# Design review: a nanobody against a Marine Group I Sm-like protein

The target is a putative snRNP Sm-like protein from Marine Group I.

Target sequence: MSDEITVELLKHINKSILVKLKNLKTINGILINFDPQMNLILDKVDDVTDKDKKIDLGKVVLRGDNILTVSLSSK

Starting nanobody: EVQLVESGGGLVQPGGSLTLSCAASGFTSSARVSAWYRQAPGKKRELVAYITTNGNAGYMKSVKGRFTISRDNAKNSVYLQMNSLRAEDTAVYYCAAVWDEDDEVYWGQGTLVTVSS

Predicted complex (target, then binder):
């Protein structure tokens, strides 16, 4: 695994991130844990695909294979 | 300024143990996340383990169960206990850390671990 990717994830531990999945759903949650295969544990997760109907998913274990993009905040 | 200083590297036989230490200076607060990376000859640097202020830790698969990351906030220090060492663990090990004060990743100079008969 490229260290650039893990460095960016490391910088965002305990921060809110936005994840777009390959099934085109979008979720928002706090990054709790990750591994080099981009498997993530997120907490306080909302499905925000529909801005008018947020769905609280709580804690989510997300497989890296299902991730399309990860949006990371800066400063 | 911020400095990370690793120590504890050396030559060890397969099956042996070493403890790496990383002391931080420059910030008065504890790092939000601290990590160990390693770089073997001819390979990309890779994440080995990380630990958060809450004590949550993550490990690369090949070291899980053999390596333990820990922290001592009073000493602003992070440790990597390495047990059951294998030849493939031979690498320069780097300490990395991130503080809430900025989003920069700080790196130490590295400490060499050689696992050889």
């Amino acid at each position: 695994m490229s260290d650039e990717i893990t460095v960016e994830l490391l910088k965002h531990i305990n921060k809110s991130i936005l994840v777009k999945l390959k099934n085109l759903k979008t979720i928002n949650g706090i990054l709790i844990n990750f591994d080099p295969q981009m498997n993530l544990i997120l907490d306080k997760v909302d499905d925000v695909t529909d801005k008018d109907k947020k769905i609280d998913l709580g804690k989510v274990v997300l497989r890296g294979d299902n991730i399309l993009t990860v949006s990371l905040s800066s400063k | 300024e911020v400095q990370l200083v690793e120590s504890g590297g050396g030559l060890v036989q397969p099956g042996g143990s070493l403890t790496l230490s990383c002391a931080a200076s420059g910030f008065t607060s504890s790092a939000r996340v601290s990590a160990w990376y390693r770089q073997a000859p001819g390979k990309k640097r890779e994440l080995v383990a990380y630990i958060t202020t809450n004590g949550n830790a993550g490990y690369m698969k090949s070291v899980k169960g053999r390596f333990t990351i820990s922290r001592d906030n009073a000493k602003n220090s992070v440790y990597l206990q390495m047990n059951s060492l294998r030849a493939e663990d031979t690498a320069v090990y780097y300490c990395a850390a991130v503080w809430d004060e900025d989003d920069e990743v700080y790196w130490g100079q590295g400490t060499l671990v050689t696992v050889s008969s």

The site on the target spans a helix (Asp3, Thr6, Val7, Leu10, Lys11), the adjoining Ile13 to Lys15, and a strand and loop from Ile32 to Gln37. Numbering is sequential along each chain and follows no antibody scheme.

All structures and binding effects here are computed; none are measured. Each step edits the template, meaning the best binder so far.

## 1. Tyr50Phe

Tyr50Phe is flagged as making little predicted difference to affinity. In CDR2, Tyr50 lies against target Leu10, Ile13, Asn33 and Phe34 and hydrogen-bonds to Asn33 and the Phe34 backbone. Phenylalanine keeps the packing without those bonds, suggesting that the ring matters more than its hydroxyl. The template keeps tyrosine.

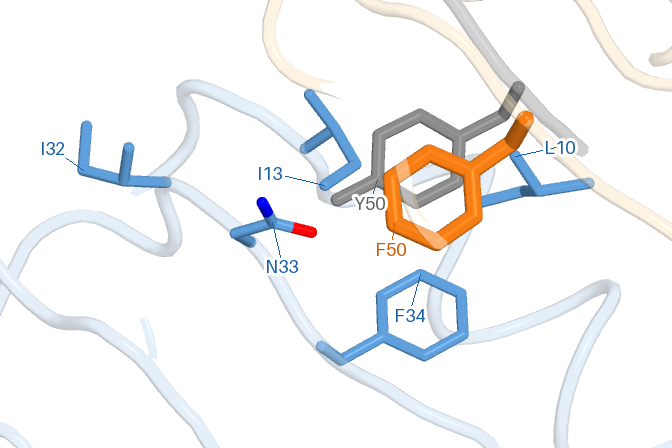
Tyr50Phe, with the old side chain gray, the new one orange, and target residues including Leu10, Ile13 and Phe34 blue. These views use one predicted model apiece and draw its polar contacts as dashes; some don't hold up in repeat predictions, and the text doesn't count them.

## 2. Gly58Asn

The Gly58Asn variant is predicted to bind more tightly than the template. Glycine at this CDR2 position only grazes target Asn33. Asparagine hydrogen-bonds to Asn33 and the Phe34 backbone and rests against Asp35. An amide can both donate and accept hydrogen bonds, which probably suits this polar stretch of strand. The edit is carried forward.

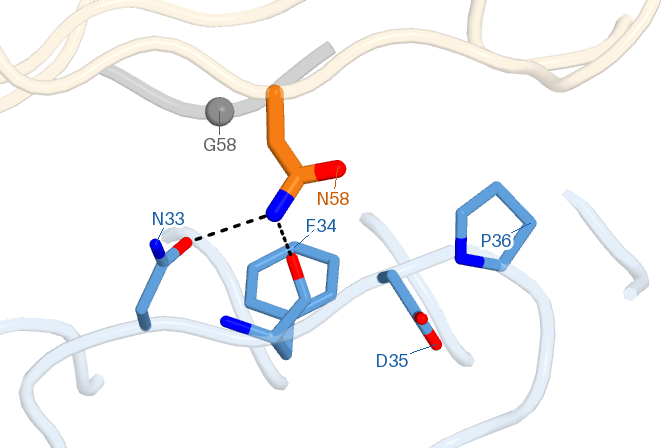
Gly58Asn beside target Asn33, Phe34 and Asp35.

## 3. Arg32Trp/Asn58His/Val105Tyr

For Arg32Trp/Asn58His/Val105Tyr, the computed call is weakened binding. In CDR1, Trp32 keeps arginine's hydrogen bond to the target Ile13 backbone but loses the one to the Lys11 backbone. His58 still bonds to target Asn33 but gives up Phe34 and Asp35. In CDR3, Tyr105 adds packing against target Leu10.

Elsewhere, binder Asp100 gains a salt bridge to target Lys15, while binder Tyr37 loses its hold on target Val7. The lost backbone bonds may outweigh the gains, though no edit is isolated. The template stands.

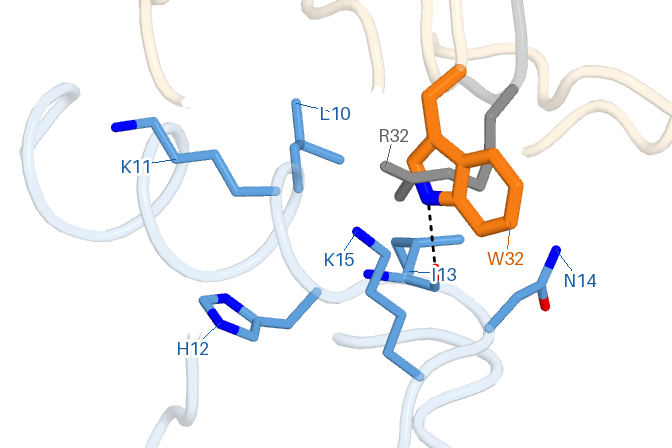
Arg32Trp beside target Lys11, Ile13 and Lys15.

## 4. Arg32His/Val33Trp/Tyr50Thr

With Arg32His/Val33Trp/Tyr50Thr, the modelled complex seems far more loosely bound, and its geometry is unreliable. The template's Val33, in CDR1, sits against target Leu10 and Ile13. Tryptophan could crowd that patch, threonine removes the ring covering it, and histidine may miss arginine's backbone bonds. Any could contribute, and none is kept.

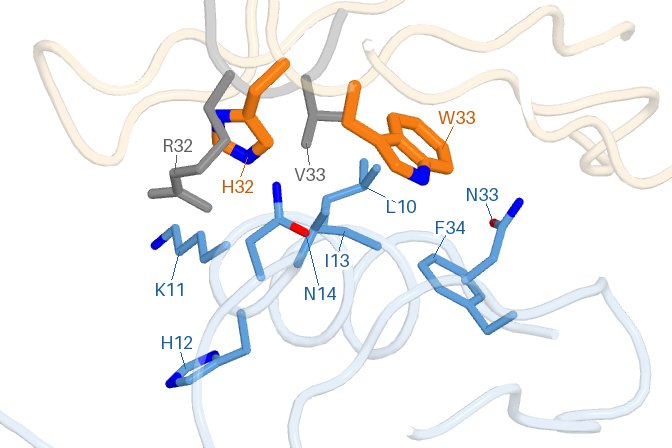
Arg32His/Val33Trp near target Leu10, Lys11 and Ile13.

## 5. Arg32Gln/Ala35Val/Asn58Gln

Arg32Gln/Ala35Val/Asn58Gln is flagged for a large predicted affinity loss. The edits remove a CDR1 charge, enlarge the CDR1 alanine touching target Leu10, and lengthen the amide facing the target strand. Without a trustworthy pose, contacts cannot show which matters. The template is unchanged.

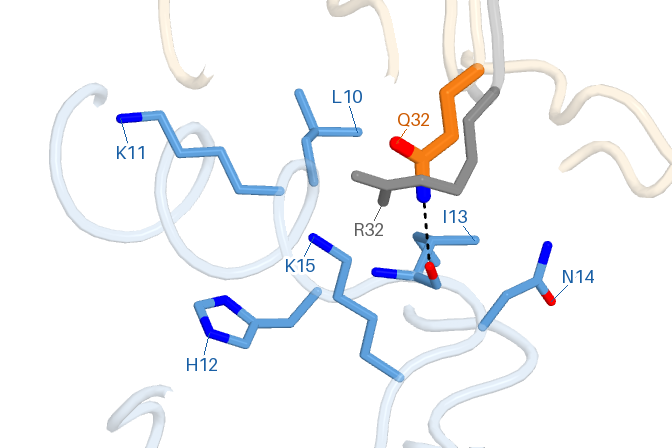
Arg32Gln near target Lys11, Ile13 and Lys15.

## 6. Val33Leu/Asn58Arg/Asp103Gly

The Val33Leu/Asn58Arg/Asp103Gly variant is expected to bind far less tightly than the template, and cannot be placed with confidence. Leucine adds bulk beside target Leu10 and Ile13, arginine may be too long to reproduce asparagine's bonds, and glycine may loosen CDR3. These explanations remain unseparated, and all three edits are dropped.

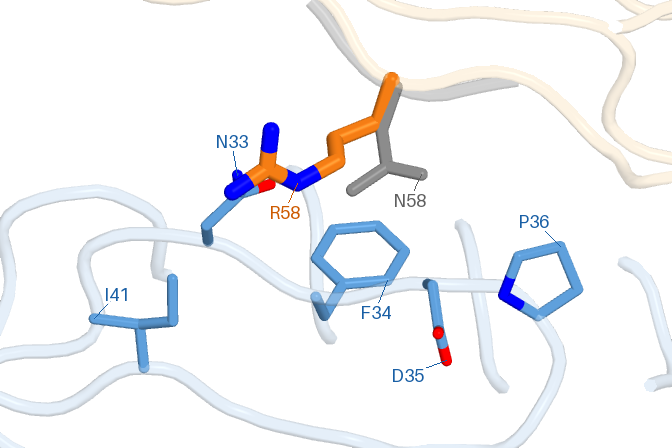
Asn58Arg laid onto the earlier design's pose, near target Asn33, Phe34 and Asp35.

## 7. Tyr50His/Asn58Tyr/Val105Asp

For Tyr50His/Asn58Tyr/Val105Asp, the prediction is greatly weakened binding, with no dependable pose. Histidine makes a packing ring more polar, tyrosine replaces the amide bonded to the strand, and aspartate puts a charge where valine meets target Val7. Burying polar groups against hydrophobic surface is one plausible cost. The template stays.

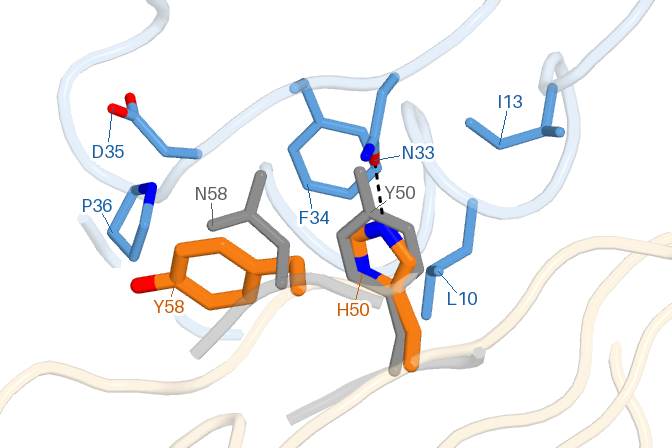
Tyr50His/Asn58Tyr near target Leu10, Asn33 and Phe34.

## 8. Val98Ile

With Val98Ile, the modelled complex seems about as tightly bound. This CDR3 valine touches target Lys11, and isoleucine also reaches Leu10. However, binder Ala35 loses contact with Leu10 and binder Arg45 stops packing against target Asp3, so the changes may cancel. Valine remains.

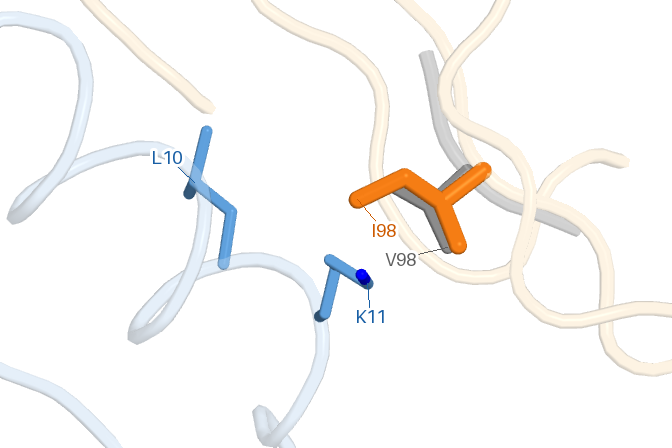
Val98Ile beside target Leu10 and Lys11.

## 9. Ala35Val

Ala35Val is flagged for a large computed drop in affinity and yields no reliable complex. Alanine's methyl group meets target Leu10, apparently with too little room for a branched side chain. This edit alone could account for the loss in step 5. The template keeps alanine.

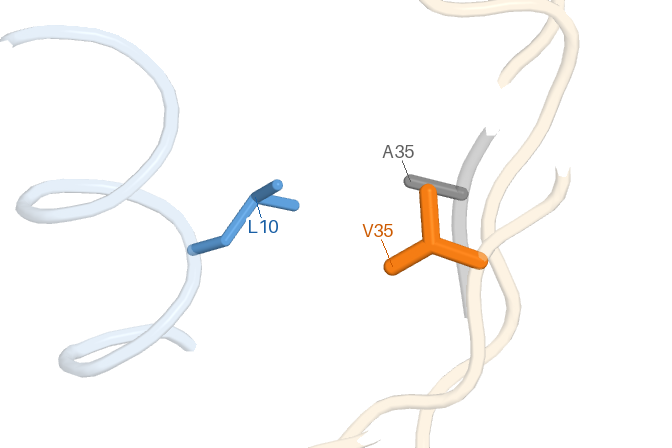
Ala35Val beside target Leu10.

## 10. Val105Met

The Val105Met variant is predicted to bind more tightly than the template. Valine contacts target Val7 and Lys11, whereas methionine contacts Val7 and Leu10. Its longer, flexible side chain probably fits the hydrophobic face of the helix better.

Binder Thr52 also picks up target Ile13, while binder Ala35 and Tyr37 lose packing against Leu10 and Val7, respectively. Met105 joins the template.

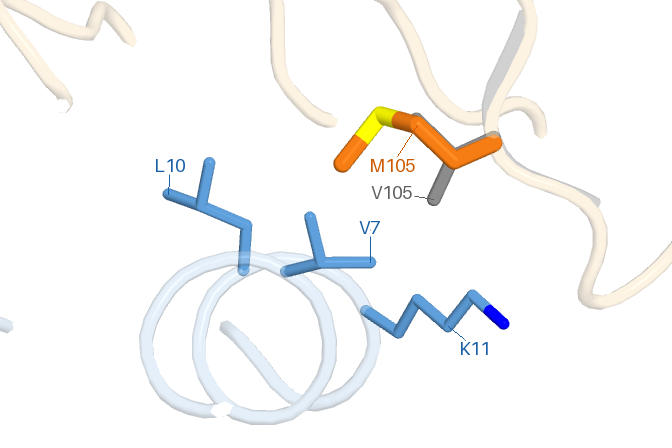
Val105Met beside target Val7, Leu10 and Lys11.

## 11. Met105Phe

For Met105Phe, the computed call is essentially unchanged binding. The ring keeps target Val7 and Leu10 and adds Lys11. Binder Leu47 gains target Leu10, but binder Thr52 loses Ile13. The extra bulk appears tolerated without net benefit, and methionine stays.

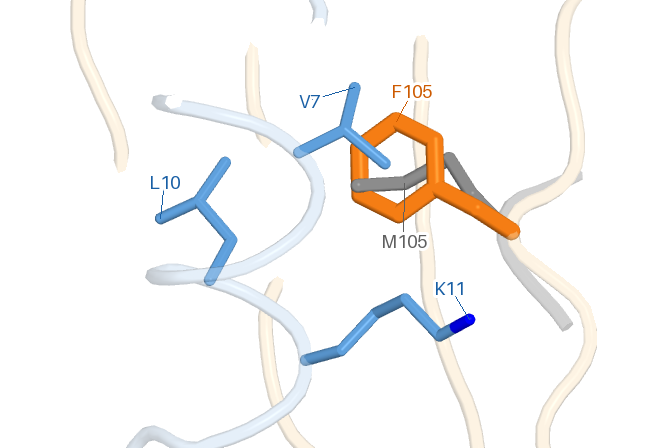
Met105Phe beside target Val7, Leu10 and Lys11.

## 12. Val33Trp

With Val33Trp, the predicted complex seems much more loosely bound, and no credible pose emerges. Valine already meets target Leu10 and Ile13, so the large indole probably does not fit. This edit could suffice to explain step 4, although that does not clear the other edits there. Valine is retained.

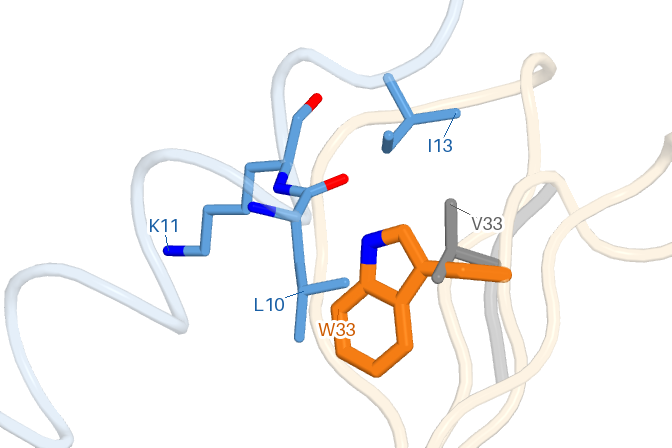
Val33Trp near target Leu10, Lys11 and Ile13.

## 13. Ala35Leu/Thr52Ala/Glu104Val

Ala35Leu/Thr52Ala/Glu104Val is flagged for a large predicted affinity loss, with the binder's placement uncertain. In the template, CDR2's Thr52 rests against target Ile13, while CDR3's Glu104 only skims Lys11. Crowding at binder position 35 would agree with step 9, but the other edits may contribute. None is carried forward.

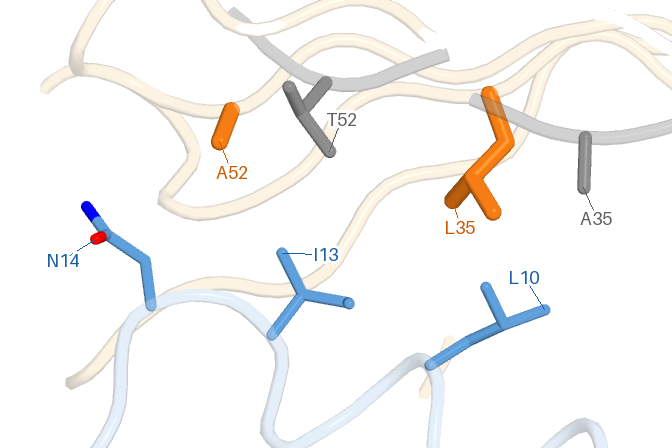
Ala35Leu/Thr52Ala near target Leu10, Ile13 and Asn14.

## 14. Arg32Asn/Tyr50Phe/Ala57Thr

The Arg32Asn/Tyr50Phe/Ala57Thr variant is expected to bind more tightly than the template. Binder Asn32 keeps the bond to the target Ile13 backbone, trades the Lys11 bond for one to Asn14, and removes a positive charge near Lys15, probably easing repulsion.

In CDR2, Thr57 bonds through its backbone to target Asn33, which alanine hardly reaches. Phe50 keeps target Leu10 and Phe34 but loses the hydroxyl's bonds and, in this model, Ile13. Tyr50Phe alone is neutral in step 1, hinting that the gain lies with the other edits, though the template has since changed. All three are adopted.

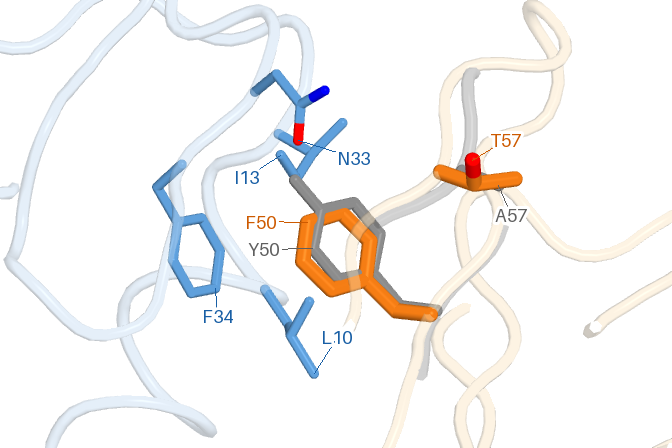
Tyr50Phe/Ala57Thr beside target Leu10, Ile13, Asn33 and Phe34.

## 15. Thr52Ser/Thr53Ile/Asp103Asn

For Thr52Ser/Thr53Ile/Asp103Asn, the computed call is improved binding. Ser52 has less contact with target Ile13 than threonine does, and position 53 in CDR2 remains at the fringe of target Asn14. In CDR3, Asn103 brushes target Lys15 as well as Lys11. These marginal contacts do not explain the gain. The edits enter the template together.

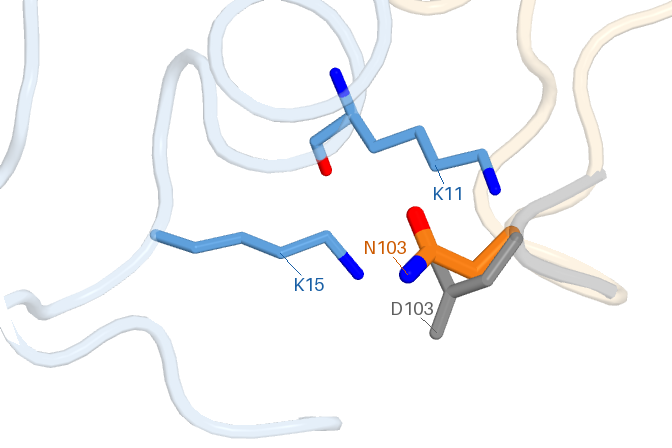
Asp103Asn near target Lys11 and Lys15.

## 16. Phe50Glu

With Phe50Glu, the modelled complex seems far more loosely bound and has no well-defined arrangement. In the current template, the ring covers target Leu10, Ile13 and Phe34. Glutamate would remove that packing and put a charge against a nonpolar patch, a likely reason for the loss. Phenylalanine stays.

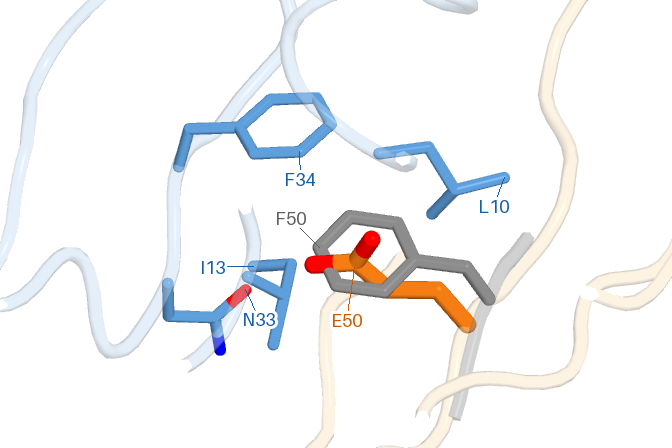
Phe50Glu near target Leu10, Ile13 and Phe34.

## 17. Asn58Gln

Asn58Gln is flagged as roughly neutral for predicted affinity. Glutamine loses the hydrogen bond to target Asn33 but keeps the Phe34 backbone bond and the packing against Phe34 and Asp35, suggesting that those contacts matter more. The template keeps asparagine.

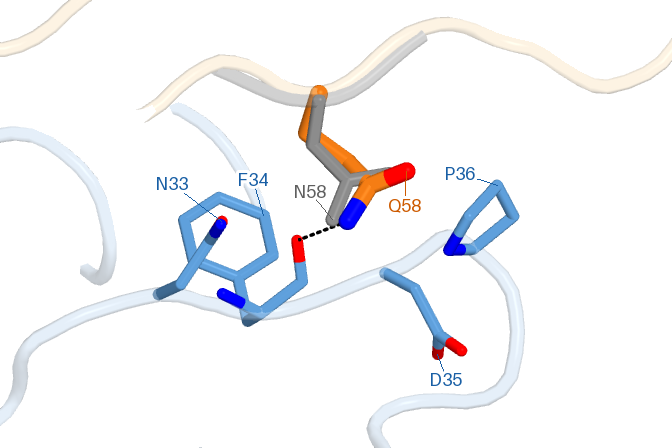
Asn58Gln beside target Asn33, Phe34 and Asp35.

## The resulting design

The best design comes from step 15 and is predicted to bind far better than the start. It carries Arg32Asn/Tyr50Phe/Thr52Ser/Thr53Ile/Ala57Thr/Gly58Asn/Asp103Asn/Val105Met.

Final sequence: EVQLVESGGGLVQPGGSLTLSCAASGFTSSANVSAWYRQAPGKKRELVAFISINGNTNYMKSVKGRFTISRDNAKNSVYLQMNSLRAEDTAVYYCAAVWDEDNEMYWGQGTLVTVSS

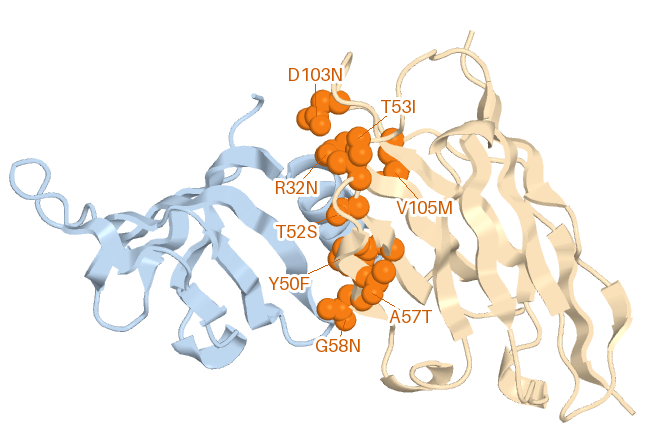
The whole final complex, with the target pale blue, the binder pale orange, and side chains that differ from the start as orange spheres.

## What this target wants

The predictions favor hydrophobic cover over target Val7, Leu10, Ile13 and Phe34. On the binder, that means valine at 33, phenylalanine or tyrosine at 50, and methionine or phenylalanine at 105, with valine or isoleucine nearby at 98.

At the polar margins, they favor neutral hydrogen-bonding groups: asparagine or glutamine at binder position 58 for the target Phe34 backbone and, less certainly, asparagine at 32 for target Ile13 and Asn14. Binder Asn32, Ser52, Ile53, Thr57 and Asn103 are supported only within grouped edits.

The binder's framework also carries modelled contacts, untested by any edit: Tyr37 hydrogen-bonds to target Thr6 and the Val7 backbone, Arg45 forms a salt bridge with target Asp3, and Leu47 and Trp107 lie against the helix.

The predictions argue most clearly against enlarging binder Ala35, placing tryptophan at 33, or replacing the ring at 50 with an acidic side chain.